Biochemist: The target is glutamate 5-kinase from Pseudomonas, possibly just one domain of it: MGMRDDIQSELAEAFDDDLADAVSQVTGSYTGPGVFDPLTETTTAETIVYTGRGVISGFKVERIDGANIKSGDARCVILSNEISAVPDVGHRFSADGTNYTVHSVSPDPAGATYQLHLRRA

The starting design is an 83-residue minibinder: MKYKEFLKELKEILKDFNDKNAKKQSERLKKLLEKYKDEEALKVFETYKNVLEAFLYSKKGNEEGLIEILKIFKEFKDEVKSQ

Structure prediction before any mutation:
Amino acid sequence: MGMRDDIQSELAEAFDDDLADAVSQVTGSYTGPGVFDPLTETTTAETIVYTGRGVISGFKVERIDGANIKSGDARCVILSNEISAVPDVGHRFSADGTNYTVHSVSPDPAGATYQLHLRRA
Amino acid sequence: MKYKEFLKELKEILKDFNDKNAKKQSERLKKLLEKYKDEEALKVFETYKNVLEAFLYSKKGNEEGLIEILKIFKEFKDEVKSQ
């Protein structure tokens, strides 16, 4: 078992125990590639949904500048092995009844987590 | 294999982190980081730091102690990257 797997195992245990009060269920979604039907001349695309859990937090007031970090922006840290799709800029994302758009995604150097910057939809 | 020992020790330090132990756990963390000053340790610590930072701003945890952990991380990252 490699470094990534070991880190993910330990963090998952923490999500279940020490950090549980800060962990929320999350849902991300995006529009998949379109499929053109030449008979009807229409393109249809499915909504792809992925679920998981993550730590949702805000930014300190001092960091909110109205440009890079806006009021209502959120941060979310997710274990990369607990979700079925890779989060990306523009995905819809919901947690705790709040809807966001993924503004940016930063993987950690070990590849164990995604750190998301979320902007309210 | 050294990252496994680091991960185990880091987990124990951070698991027992609270208001009563903040100074003690910060000193333990500094000693651990002197022992394992390498890129593997940095990767492990950065992942935990990101989780703890999110936890700090989610309304849980000891803000002063977690701020100290973030400061320790910044200094450690600078030291490792300057080698």

Where do they meet?

Structural biologist: Binder helices 1 and 3 lie against the target's helical M3, I7, E10 and L11. Helix 3 also reaches target L19 and A22, the strand residues V55, S57 and R75, and the loop residues K60 and D108. All structures and binding effects here are predictions, not measurements, and may be mistaken.

Biochemist: The first variant has V to W at position 51 and E to W at position 53, both in helix 3. V51 touches target L11, and E53 forms a salt bridge with target R75. Briefly, what is predicted for binding?

Structural biologist: The pair impairs it severely, and the model finds no reliable bound arrangement. Two bulky rings probably crowd the interface, and the charge pair is gone, but I can't divide the blame. The starting design remains the parent sequence.

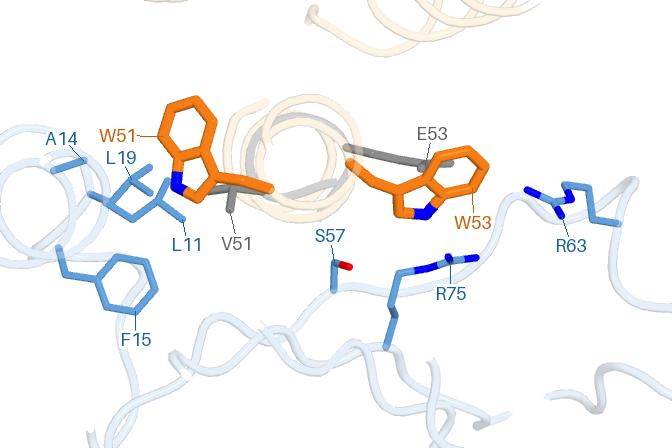
V to W at position 51 and E to W at position 53 near target L11, F15, L19 and R75, with old side chains gray, new ones orange and target residues blue. In every panel, a dashed line is a polar contact in that particular model; the description keeps to bonds found in a majority of the models.

Biochemist: K43 in helix 3 rests on target M3. Can you tell me whether K to R at position 43 damages the interface?

Structural biologist: Yes, predicted binding suffers. Arginine keeps the charge and the M3 contact, while binder S58 loses touch with target S57. That distant change offers no clear explanation.

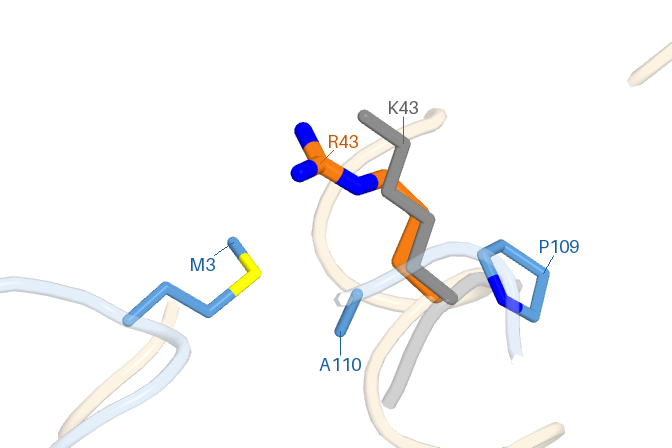
K to R at position 43, beside target M3, P109 and A110.

Biochemist: Back to V51, against target L11. Does V to L at position 51 alone make the binder stick better?

Structural biologist: No, it makes predicted binding worse. Leucine trades L11 for target F15, L19, V55 and V77. More neighbours need not mean a better fit: the longer side chain may shift how the helix sits, which would also agree with the tryptophan result.

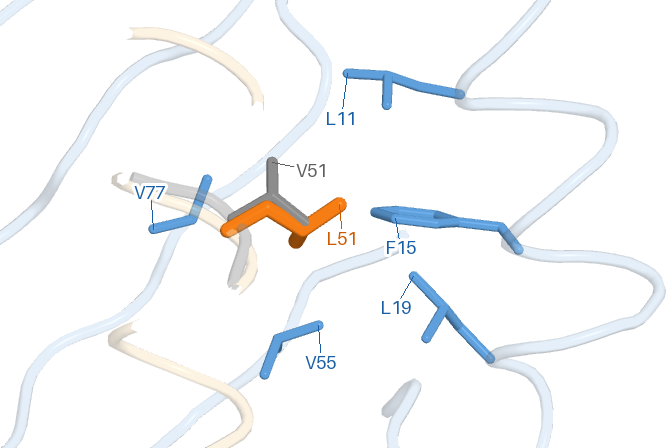
V to L at position 51, among target L11, F15, L19, V55 and V77.

Biochemist: K11 in helix 1 forms salt bridges with target E10 and E13, and E46 in helix 3 touches target P109. What is the computed effect of K to L at position 11 with E to L at position 46?

Structural biologist: Neutral. L46 still meets P109, but the new leucine at 11 has no lasting contact, and binder Y3 loses its hydrogen bonds. Binder K24 and Q25 now reach target D18, which may compensate. Neither edit is kept.

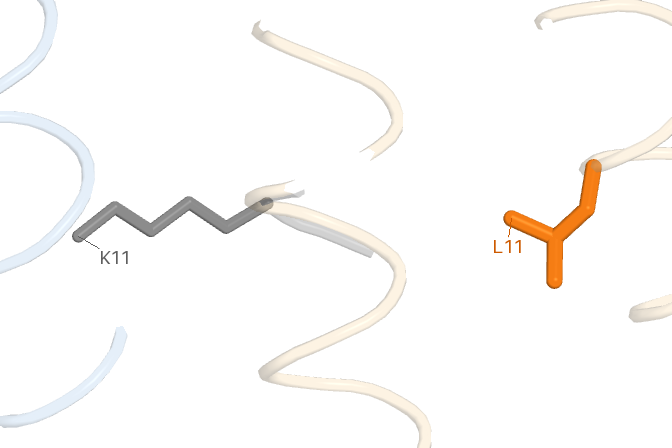
K to L at position 11, with the old binder laid onto the new pose and no target residue near enough to draw.

Biochemist: E40 in helix 3 lies against target M3, and E53 pairs with target R75. Is the variant with E to A at position 40 and E to G at position 53 a stronger binder than the parent sequence?

Structural biologist: No, it is predicted to be weaker. Both smaller residues only graze their former partners. The missing salt bridge and glycine's poor helix propensity are plausible causes, though position 40 could contribute too.

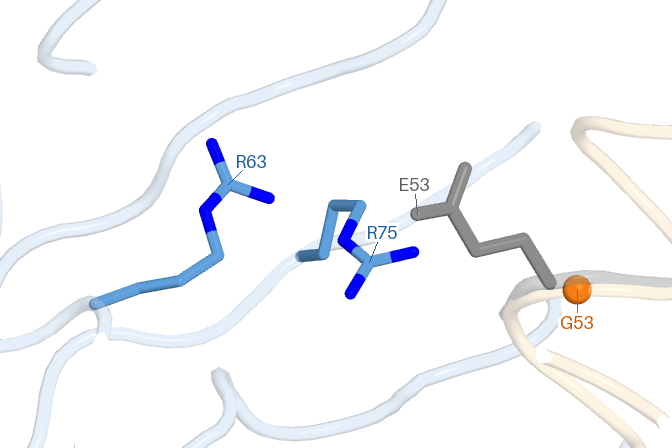
E to G at position 53, near target R63 and R75.

Biochemist: K15 in helix 1 touches target D18, and S58 in helix 3 touches target S57. With K to R at position 15 and S to K at position 58, does the variant outperform the parent sequence?

Structural biologist: No, it underperforms in the prediction. R15 stays on D18. K58 forms a hydrogen bond to the backbone of target A22, touches I56 and makes a salt bridge with D96. Those additions look favorable, so the contacts leave the decline unexplained.

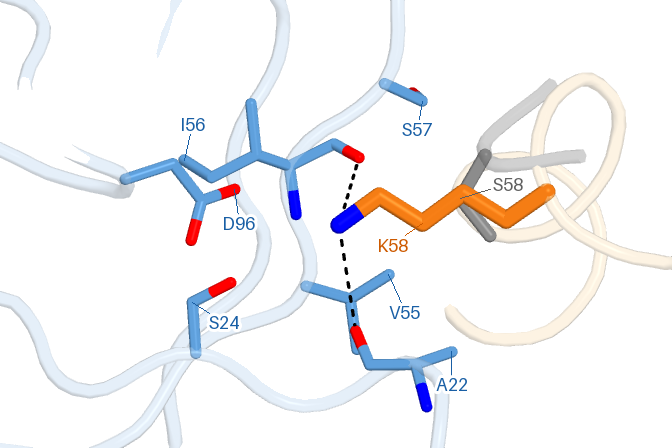
S to K at position 58, with target A22, I56, S57 and D96.

Biochemist: Briefly, E to D at position 40, where the glutamate meets target M3, and binding?

Structural biologist: No predicted effect. Aspartate keeps the charge and still reaches M3, so slight shortening seems tolerated. The parent sequence keeps E40.

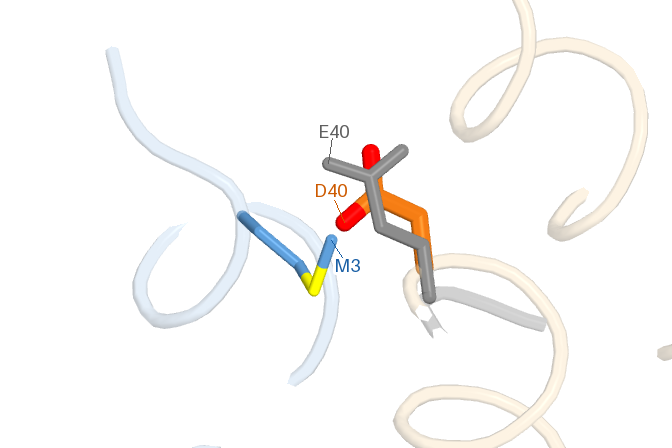
E to D at position 40, beside target M3.

Biochemist: Does E to P at position 53, replacing the salt-bridge partner of target R75, damage the interface?

Structural biologist: Yes, binding likely suffers in the model. Proline touches R75 but cannot pair with its charge, and binder F55 and S58 each lose a contact. Every replacement here so far removes the acid, which suggests it matters, although proline may also distort the helix.

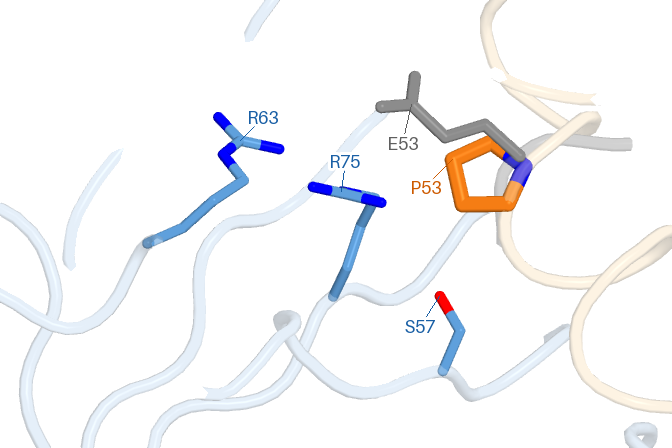
E to P at position 53, near target S57, R63 and R75.

Biochemist: L7 in helix 1 sits on target D6 and E10, and F55 in helix 3 on target L19 and A22. Do L to Q at position 7 and F to L at position 55 make the binder stick better?

Structural biologist: No, predicted binding stays roughly where it was, and both are set aside. Q7 touches target D6 and I7 and makes a hydrogen bond to the D6 backbone. L55 covers target L19 and V55, so a smaller hydrophobic side chain may serve that patch adequately.

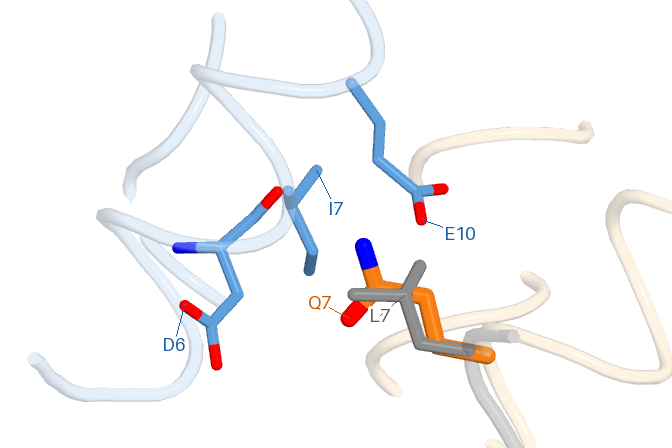
L to Q at position 7, with target D6, I7 and E10.

Biochemist: A54 in helix 3 faces target V55. What does A to M at position 54 do to modelled binding?

Structural biologist: The effect is negative. Methionine spreads over target V55, S57, R75, C76 and V77. I infer that it is too long to fit comfortably where the helix lies close to the strands.

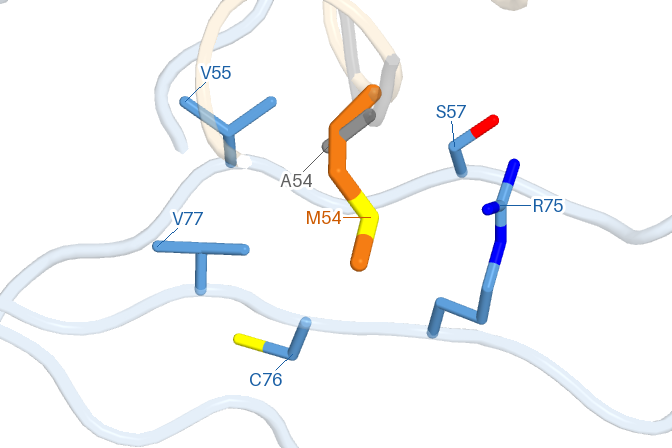
A to M at position 54, against target V55, S57, R75, C76 and V77.

Biochemist: Y3 in helix 1 lies against target M3 and D6, with hydrogen bonds to the M3 backbone and to D6. L66 in helix 4 has no persistent target contact. Is the variant with Y to K at position 3 and L to F at position 66 stronger?

Structural biologist: No, weaker by prediction. Neither new residue engages the target consistently. Losing the tyrosine's ring and hydroxyl could be the cost, but an earlier variant loses those hydrogen bonds without a net penalty, and F66 may share the blame.

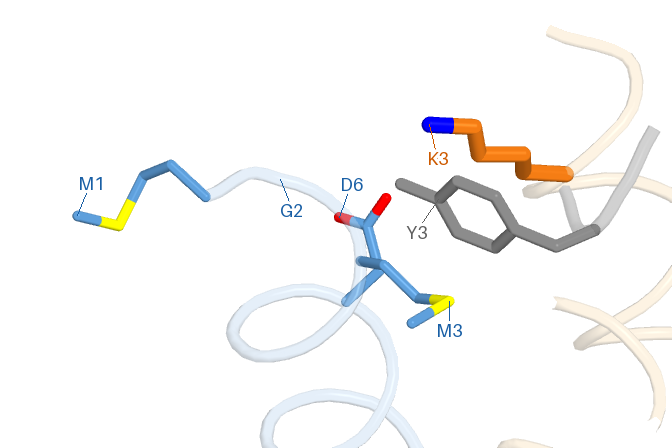
Y to K at position 3, near target M1, G2, M3 and D6.

Biochemist: Y57 in helix 3 leans on target K60. Does the variant with Y to I at position 57 outperform the parent sequence?

Structural biologist: Yes, it is predicted to outperform it, and it becomes the parent sequence. Isoleucine touches target S57 as well as K60. A compact hydrophobic side chain may nestle against this strand and loop better than a ring. Binder S58 loses its S57 contact here too, so that loss alone is a poor guide.

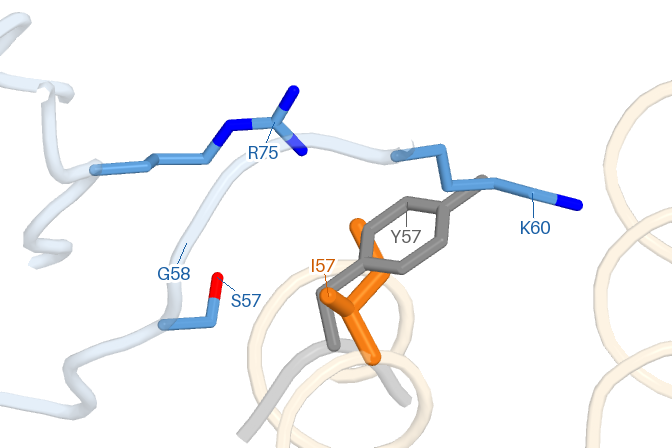
Y to I at position 57, with target S57, G58, K60 and R75.

Biochemist: In this parent sequence, L66 just brushes target K60. Briefly, L to Q at position 66 and binding?

Structural biologist: It impairs predicted binding. Glutamine makes the same marginal contact, so the interface doesn't explain it. Leucine may help support the binder's own fold, and it stays.

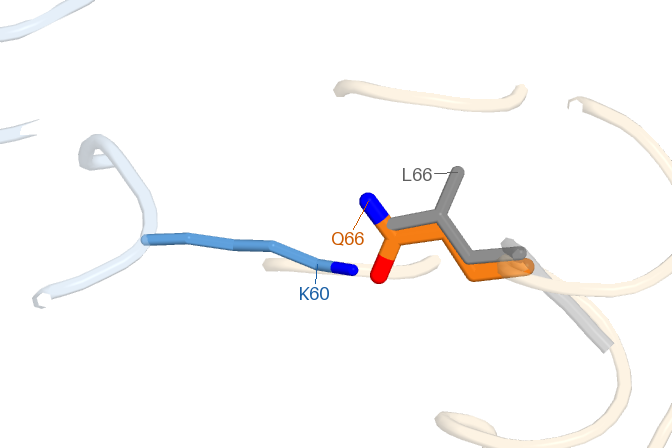
L to Q at position 66, near target K60.

Biochemist: A54 touches target V55, while G65 in helix 4 makes no regular target contact. Do A to T at position 54 and G to A at position 65 damage the interface?

Structural biologist: No, they are predicted to benefit binding, and both join the parent sequence. T54 meets target V55, I56, S57 and R75, perhaps filling the space without methionine's length. Binder S58 regains target S57, and L66 settles on target K60. A65 stays off the target but may steady its helix, so neither edit gets sole credit.

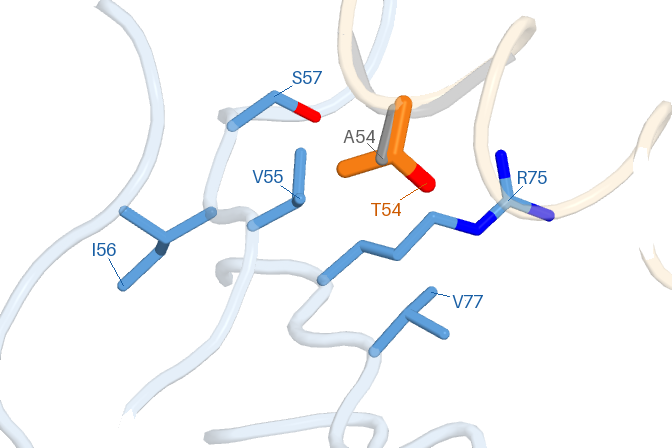
A to T at position 54, with target V55, I56, S57, R75 and V77.

Biochemist: The binder's M1 sits in a terminal loop with no stable target contact. Does M to S at position 1 make it stick better?

Structural biologist: Yes, it improves predicted binding and is carried forward. Serine makes no stable contact either, so the interface gives no reason. It often caps the start of a helix well, but that is only a guess here.

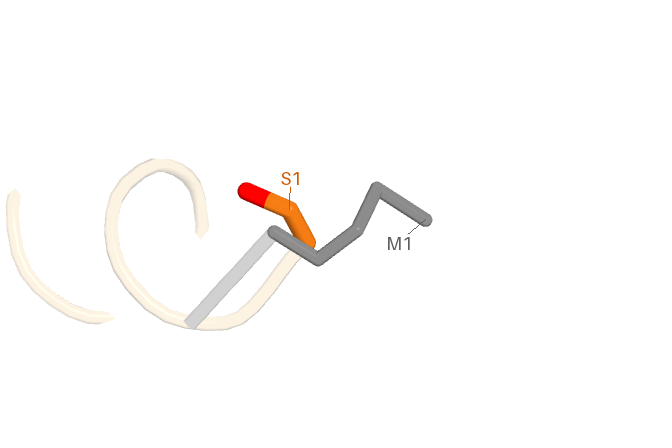
M to S at position 1, with no target residue near enough to draw.

Biochemist: I67 and F76 in helix 4 both lack steady target contacts. What is the expected effect of I to E at position 67 with F to Y at position 76?

Structural biologist: Neutral. The replacements also stay clear of the target, which probably explains it. Neither is adopted.

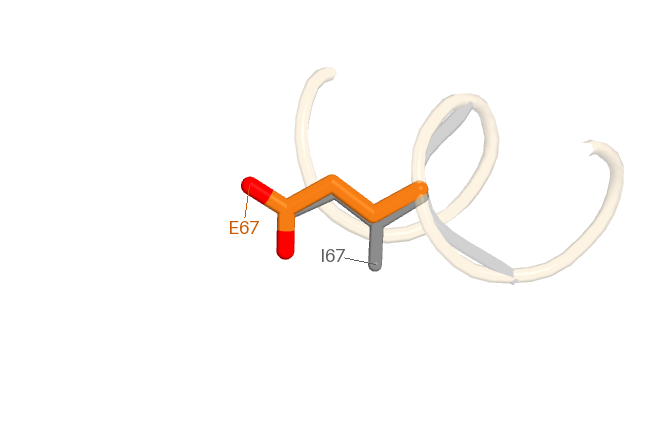
I to E at position 67, with no target residue close enough to show.

Biochemist: V44 in helix 3 contacts target M3 and I7, and F55 covers target L19 and A22. Is the variant with V to I at position 44 and F to Y at position 55 stronger than the parent sequence?

Structural biologist: No, they are predicted to be equivalent, so the parent sequence stands. Both residues keep their partners, and Y55 adds a hydrogen bond to target D21. That bond may merely replace ones with water.

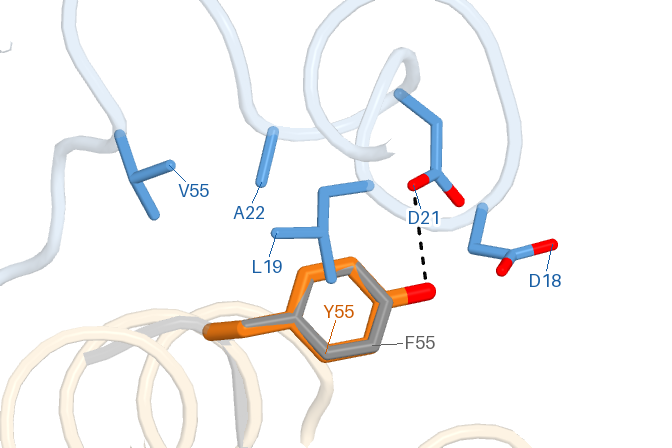
F to Y at position 55, with target D18, L19, D21, A22 and V55.

Biochemist: Take V to I at position 44 again, on target M3 and I7, now with K to R at position 81, a helix 4 site with no settled target contact. Does this variant outperform the parent sequence?

Structural biologist: No, they perform alike in the prediction, and neither edit is kept. I44 touches the same two residues, and R81 remains away from the target. The extra carbon at 44 seems to be tolerated without adding anything.

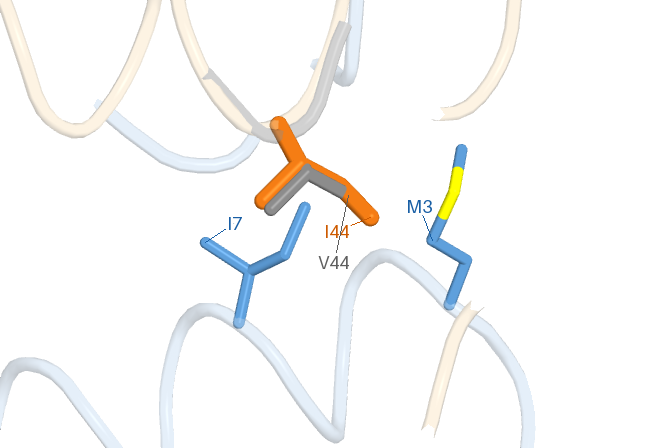
V to I at position 44, against target M3 and I7.

Biochemist: Which design comes out best overall?

Structural biologist: The one with M to S at position 1, A to T at position 54, Y to I at position 57 and G to A at position 65. It is predicted to bind far better than the starting design, with a confidently modelled interface: SKYKEFLKELKEILKDFNDKNAKKQSERLKKLLEKYKDEEALKVFETYKNVLETFLISKKGNEEALIEILKIFKEFKDEVKSQ

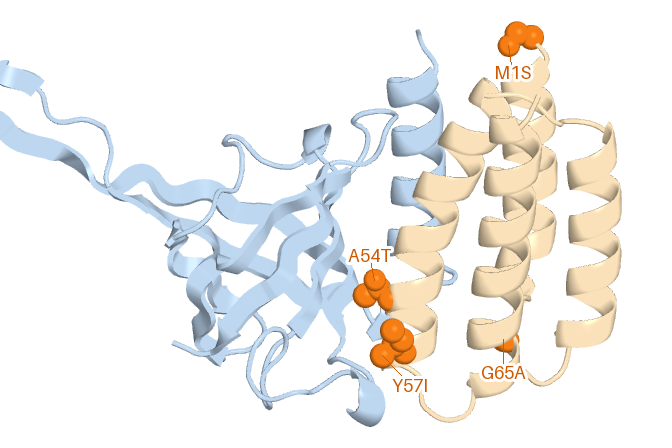
The final complex, with the target pale blue, the binder pale orange and side chains that differ from the start as orange spheres.

Biochemist: What does this target want from a binder?

Structural biologist: The predictions favor a helix with compact side chains facing the target. Binder V44, Y48, V51 and F55 cover the hydrophobic target residues M3, I7, L11, L19 and A22. Valine is preferred at 51, whereas 44 and 55 appear to accept similar hydrophobic residues. Small, branched T54 and I57 suit the surface around target V55, S57 and K60.

Around that core, the predictions favor an acid at 53 for target R75. The best design also has hydrogen bonds from Y3 to target D6, T47 to D108 and N50 to Q115, though no variant isolates their value. Its K11, K59 and E63 pair with opposite charges on the target.

The models argue against longer side chains at 51 and 54, proline and probably glycine at 53, arginine at 43 and glutamine at 66. Extra contacts alone don't reliably improve predicted binding, and residues away from the interface can still change it.